# Mutations in a minibinder designed against ribosomal protein uS8

Target, small ribosomal subunit protein uS8 from the Parcubacteria group: MTDPIADMLTRIKNAYAVKKETVSVPYSKFKYALAQVLGKEGFVMEVERKGRGVKRTIAIKLNYVEGEPAVTNFKRISKPGQRTYSGYSEISKHRRGRGMAILSTPQGLLTDKEARKNKIGGEILCEIW

Starting binder, 94 residues: MDLRLLEEALDILWQAYGVLREDEVSVDAMRELIDRAMERLGGSPEAHEIAAELREDVDAFEANGASEADRYDMQFTLFQLMGLVEELIPEAEQ

The target site combines nonpolar residues (P4, I5, F30, P80, P106), basic residues (K29, K31, R76, R83) and the acidic E123. The binder meets it mainly through helix 4, with support from helices 1 and 3. All structures are computed, and each mutation's effect is inferred from predictions rather than measured. Each variant is compared with the parent, the best design up to that point.

## 1. A69D

Binder A69, in helix 4, rests against target P4. With A69D, the binder should bind more avidly, and this variant becomes the parent. The aspartate keeps the P4 contact and adds a salt bridge to target K31, which probably explains the gain.

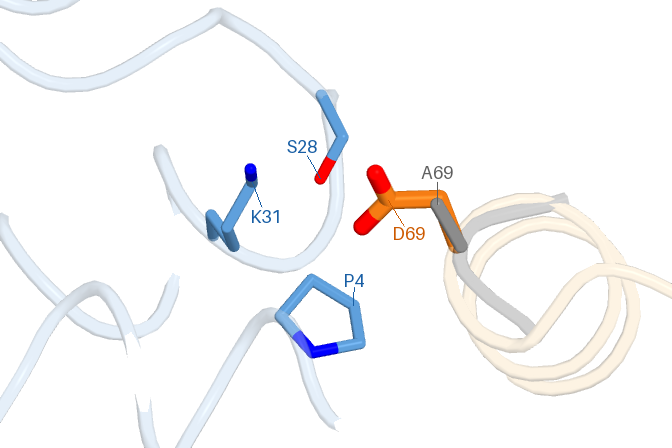
A69D beside target P4, S28 and K31, with the old side chain gray, the new one orange and target residues blue. These views use one predicted model apiece and draw its polar contacts as dashes; the text goes by what most predictions agree on, which may be fewer bonds.

## 2. D57W

Binder D57, in helix 3, forms a salt bridge with target K29. With D57W in place, the model has the binder underperforming the parent, so D57 stays. Tryptophan only grazes K29, and a new hydrogen bond from binder Q80 to that lysine apparently cannot replace the charge pair.

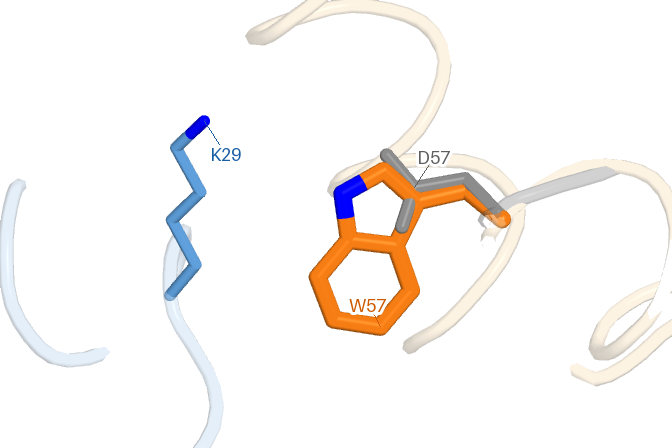
D57W with target K29.

## 3. E86M

Binder E86, late in helix 4, has no stable target contact. E86M is predicted to be an improved binder and is carried forward. Methionine lies against target P106, and binder F79 gains contact with target S104. A flexible nonpolar chain likely suits the proline ring better than a carboxylate does.

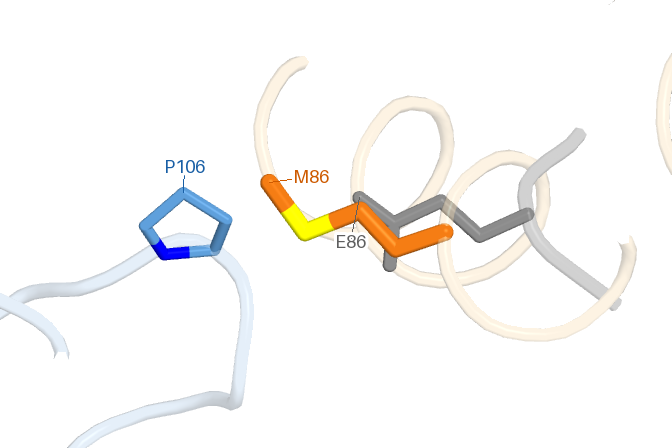
E86M with target P106.

## 4. F76L/Q80S/P90A

In helix 4, binder F76 touches target K29, F30 and A33, while Q80 and P90 make no lasting contact. We expect stronger binding for F76L/Q80S/P90A, which becomes the parent. Leucine retains K29 and F30 but loses A33, and S80 and A90 stay off the target. The contacts do not explain the gain. Replacing proline may steady the helix, but no single mutation can be credited.

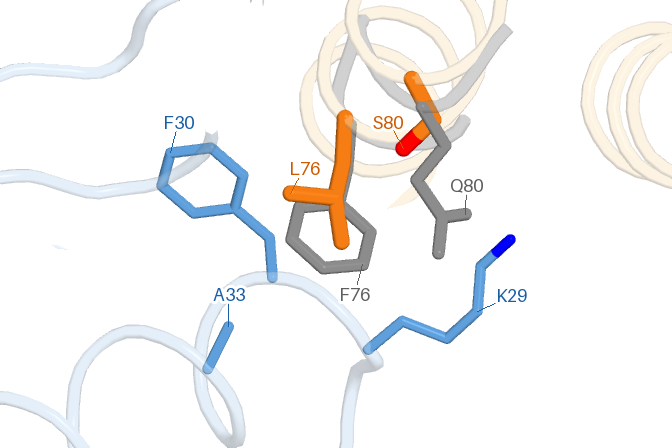
F76L and Q80S with target K29, F30 and A33.

## 5. D23N

Binder D23 sits in a loop without a persistent target contact. Predicted binding stays level with D23N, and the parent is kept. Asparagine also finds no partner, so the charge here seems unimportant.

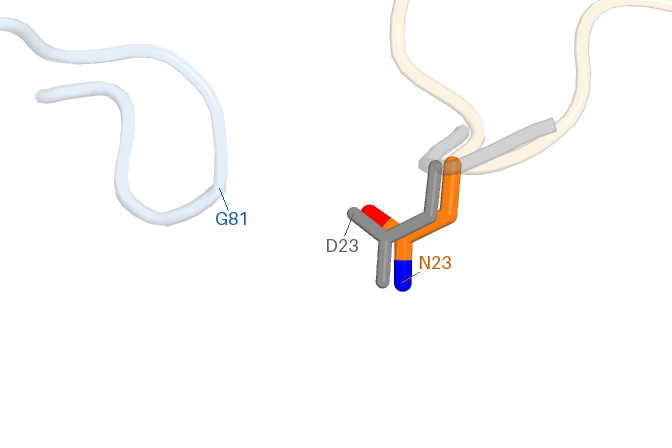
D23N with target G81.

## 6. E68Q

Binder E68, in helix 4, touches target P4 and P80 and forms a salt bridge with R83. The computed effect of E68Q is neutral, and it is not adopted. Glutamine keeps P4 and hydrogen-bonds to R83. Binder Y72 loses its hydrogen bonds to target R83 and E123, while binder Y17 gains one to E123. These exchanges may roughly balance.

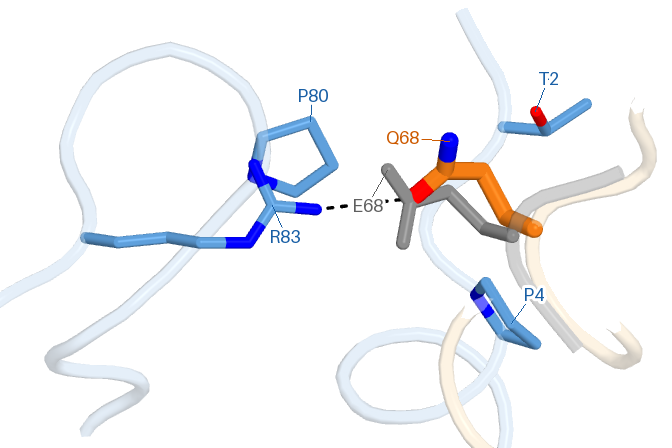
E68Q with target T2, P4, P80 and R83.

## 7. G83T

Binder G83, in helix 4, makes only glancing contact with target P106. The G83T binder should bind less avidly than the parent and is set aside. Threonine hydrogen-bonds to the P106 backbone, but binder M86 loses P106 and binder Y17 loses target Y85. The added bulk may push the surfaces apart.

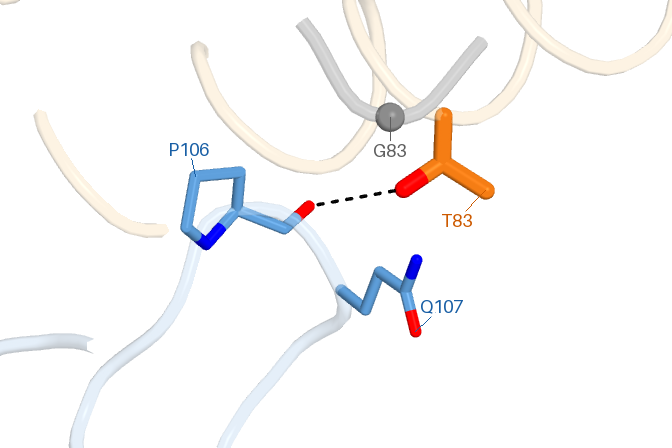
G83T with target P106 and Q107.

## 8. Y72H

Binder Y72, in helix 4, lies against target I5, F30 and E123 and hydrogen-bonds to R76, R83 and E123. With Y72H, the modelled binder falls far short of the parent, which is retained. Histidine keeps only I5 and F30. Its smaller ring probably cannot span the pocket to E123 and the arginines.

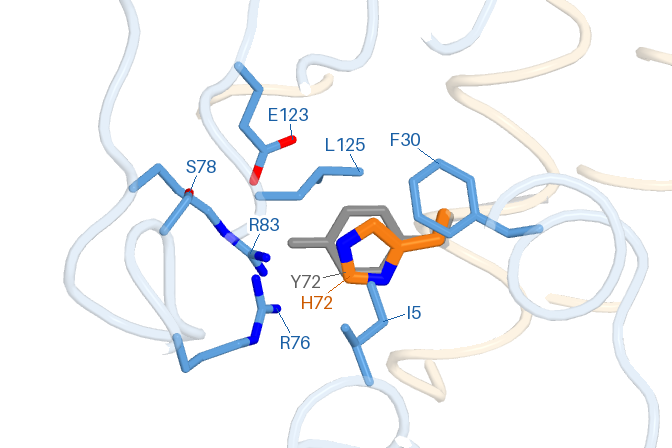
Y72H with target I5, F30, R76, R83 and E123.

## 9. V85T

Binder V85 lies in helix 4 but does not engage the target. V85T behaves in the prediction as an equivalent binder and is not kept. Threonine is similar in shape and likewise makes no steady contact.

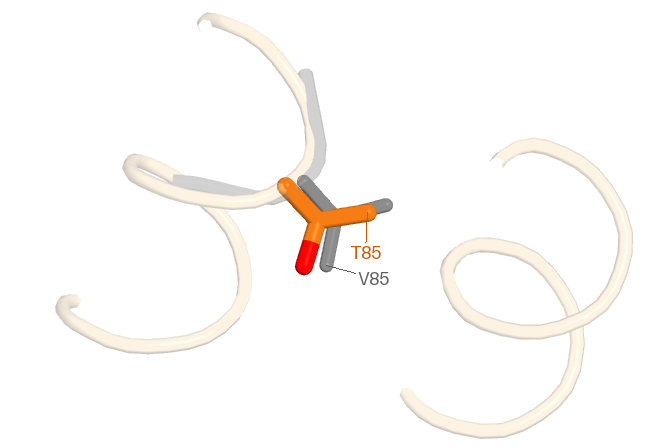
V85T, with no target residue close enough to be drawn.

## 10. D57H/E68M/D69S

Binder D57, E68 and D69 form salt bridges with target K29, R83 and K31, respectively. We expect much weaker binding for D57H/E68M/D69S, so the parent stands. All three bridges disappear: M68 still touches P4 and P80, but H57 and S69 merely brush the target. Binder Y72 also loses some contacts. Removing three acids from a basic surface is the likely cause, though their shares cannot be separated.

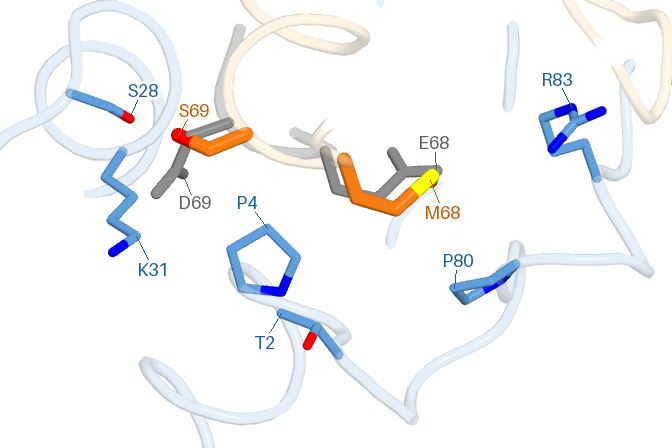
E68M and D69S with target P4, S28, K31, P80 and R83.

## 11. G83N

The parent's G83 sits at the edge of contact with target P106. Predicted binding drops with G83N, and glycine stays. Like threonine, asparagine hydrogen-bonds to the P106 backbone while the binder's M86 and Y17 contacts are lost. Binder F79 also loses target S104. Both results suggest there is little room for a side chain here.

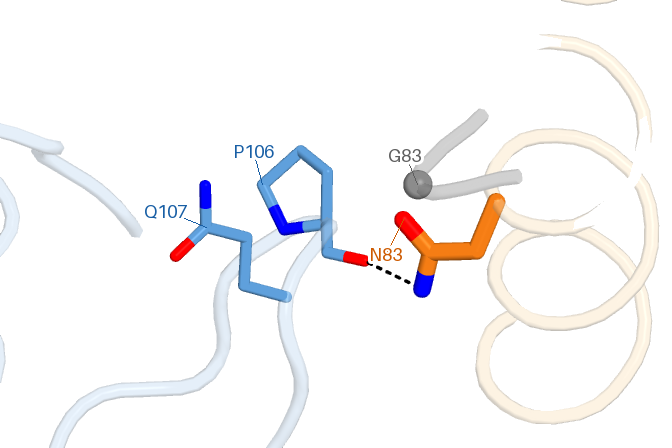
G83N with target P106 and Q107.

## 12. L6A

Binder L6, in helix 1, has no regular contact with the target. L6A has a neutral predicted effect, leaving the parent unchanged. Alanine is also outside the interface, which probably explains the tolerance.

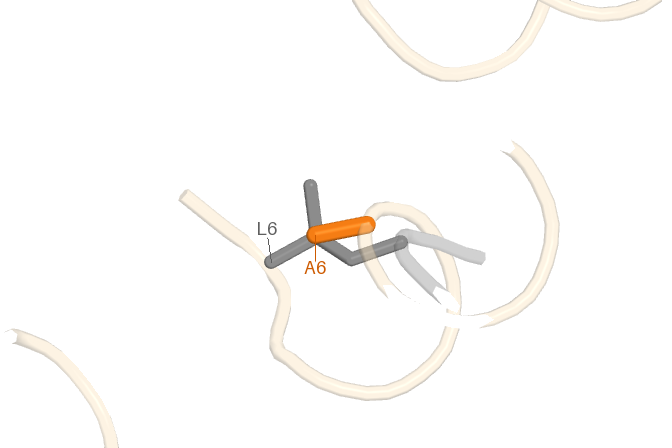
L6A, with no target residue near enough to be shown.

## 13. E68V/D69N/Y72V

Binder E68 and D69 pair with target R83 and K31, and Y72 reaches from I5 and F30 to E123. The E68V/D69N/Y72V binder should bind far less avidly and is discarded. The model cannot place it reliably, so no new contacts can be described. Losing two charges and the large ring together plausibly removes the anchor for helix 4.

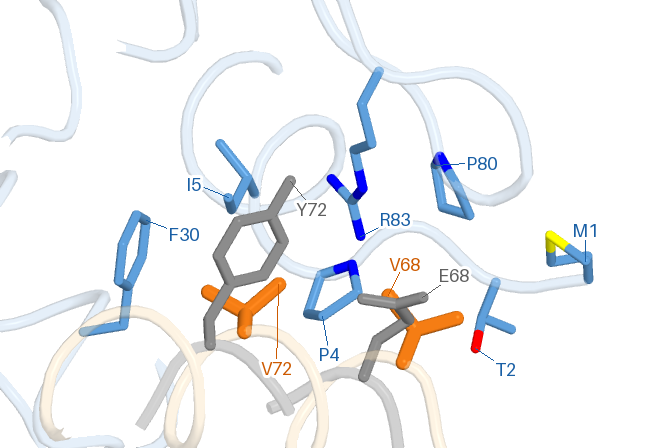
Y72V and E68V with target P4, I5, F30, P80 and R83.

## 14. Y72W

The parent's Y72 combines packing against target I5, F30 and E123 with hydrogen bonds to R76, R83 and E123. With Y72W, the binder appears in the model to match the parent, and tyrosine stays. Tryptophan loses those hydrogen bonds but keeps the packing and adds target L125, while binder Y17 gains a hydrogen bond to E123. Given the histidine result, a ring large enough to fill the pocket may matter more than the hydroxyl.

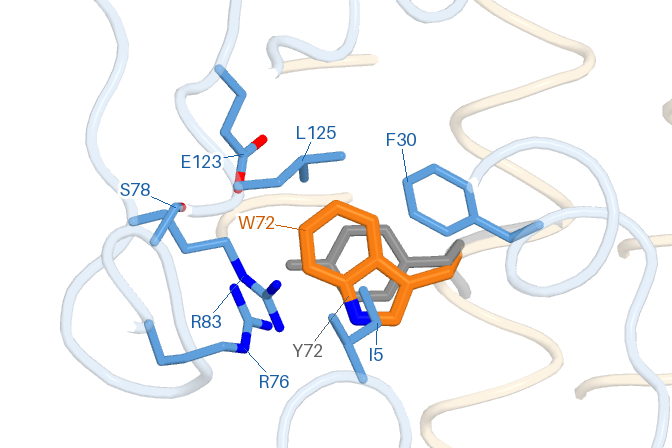
Y72W with target I5, F30, R76, R83, E123 and L125.

## 15. Q75K

Binder Q75, in helix 4, hydrogen-bonds to target S104 and E123. Q75K is predicted to be a severely compromised binder and is dropped. Lysine keeps the S104 bond and forms a salt bridge with E123, yet binder Y17, F79 and M86 lose contact with target Y85, S104 and P106, respectively. The longer, charged chain may fit poorly and unseat its neighbors.

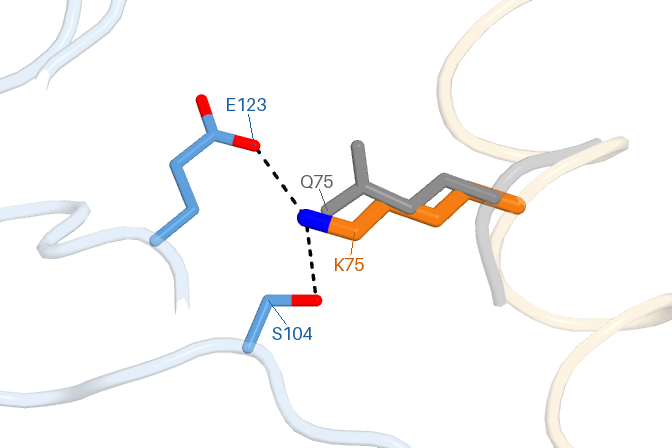
Q75K with target S104 and E123.

## 16. Y17F/Q75I/F79Y

Binder Y17, in helix 1, rests on target Y85, Q75 bonds to S104 and E123, and F79 covers S104, T105 and P106. For Y17F/Q75I/F79Y we expect far weaker binding, and the parent is retained. Both new rings preserve their contacts, but isoleucine makes neither hydrogen bond and hardly reaches S104. Binder R71 also loses its packing against target R83. Q75I is the likeliest cause, although this variant does not isolate it.

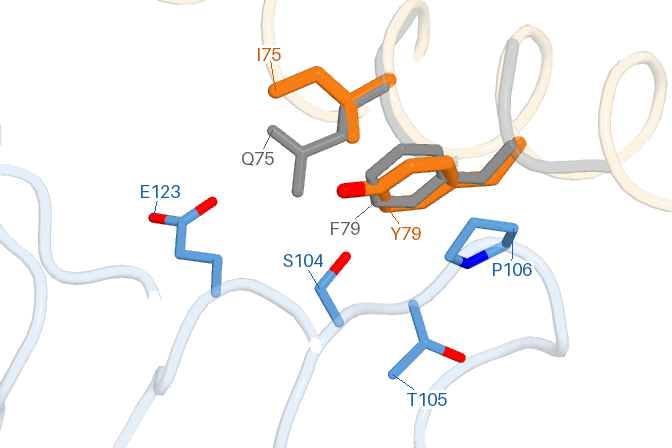
F79Y and Q75I with target S104, T105, P106 and E123.

## The resulting design

The best design is variant 4, carrying A69D/F76L/Q80S/E86M/P90A. It is predicted to bind far better than the starting binder, with a confidently modelled interface.

Final sequence: MDLRLLEEALDILWQAYGVLREDEVSVDAMRELIDRAMERLGGSPEAHEIAAELREDVDAFEANGASEDDRYDMQLTLFSLMGLVMELIAEAEQ

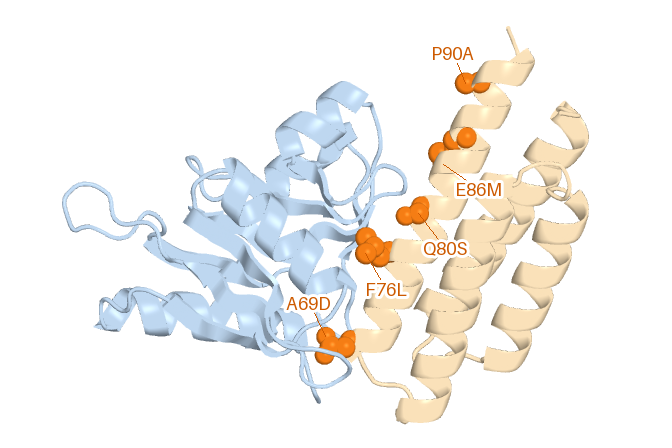
The final complex, with the target pale blue, the binder pale orange and side chains that differ from the start as orange spheres.

## What the target wants from a binder

The predictions favor an interface centered on binder helix 4. Position 72 needs a large aromatic residue, tyrosine or tryptophan, against target I5, F30 and E123. Position 75 does best with glutamine bonding to target S104 and E123. Binder L76 covers target K29 and F30, while F79, M82 and M86 supply nonpolar contact around target P106.

Acids are favored at binder positions 57 and 69, facing target K29 and K31. Binder E53, D73 and T77 also engage K29, and position 68 accepts glutamate or glutamine opposite target R83. The substitutions tested at noncontacting positions 6, 23 and 85 make little predicted difference.

The predictions argue against shrinking the ring at 72, placing lysine at 75, replacing glycine at 83 with threonine or asparagine, and removing several interface acids at once. A new hydrogen bond or salt bridge can still accompany weaker predicted binding when the surrounding packing is lost.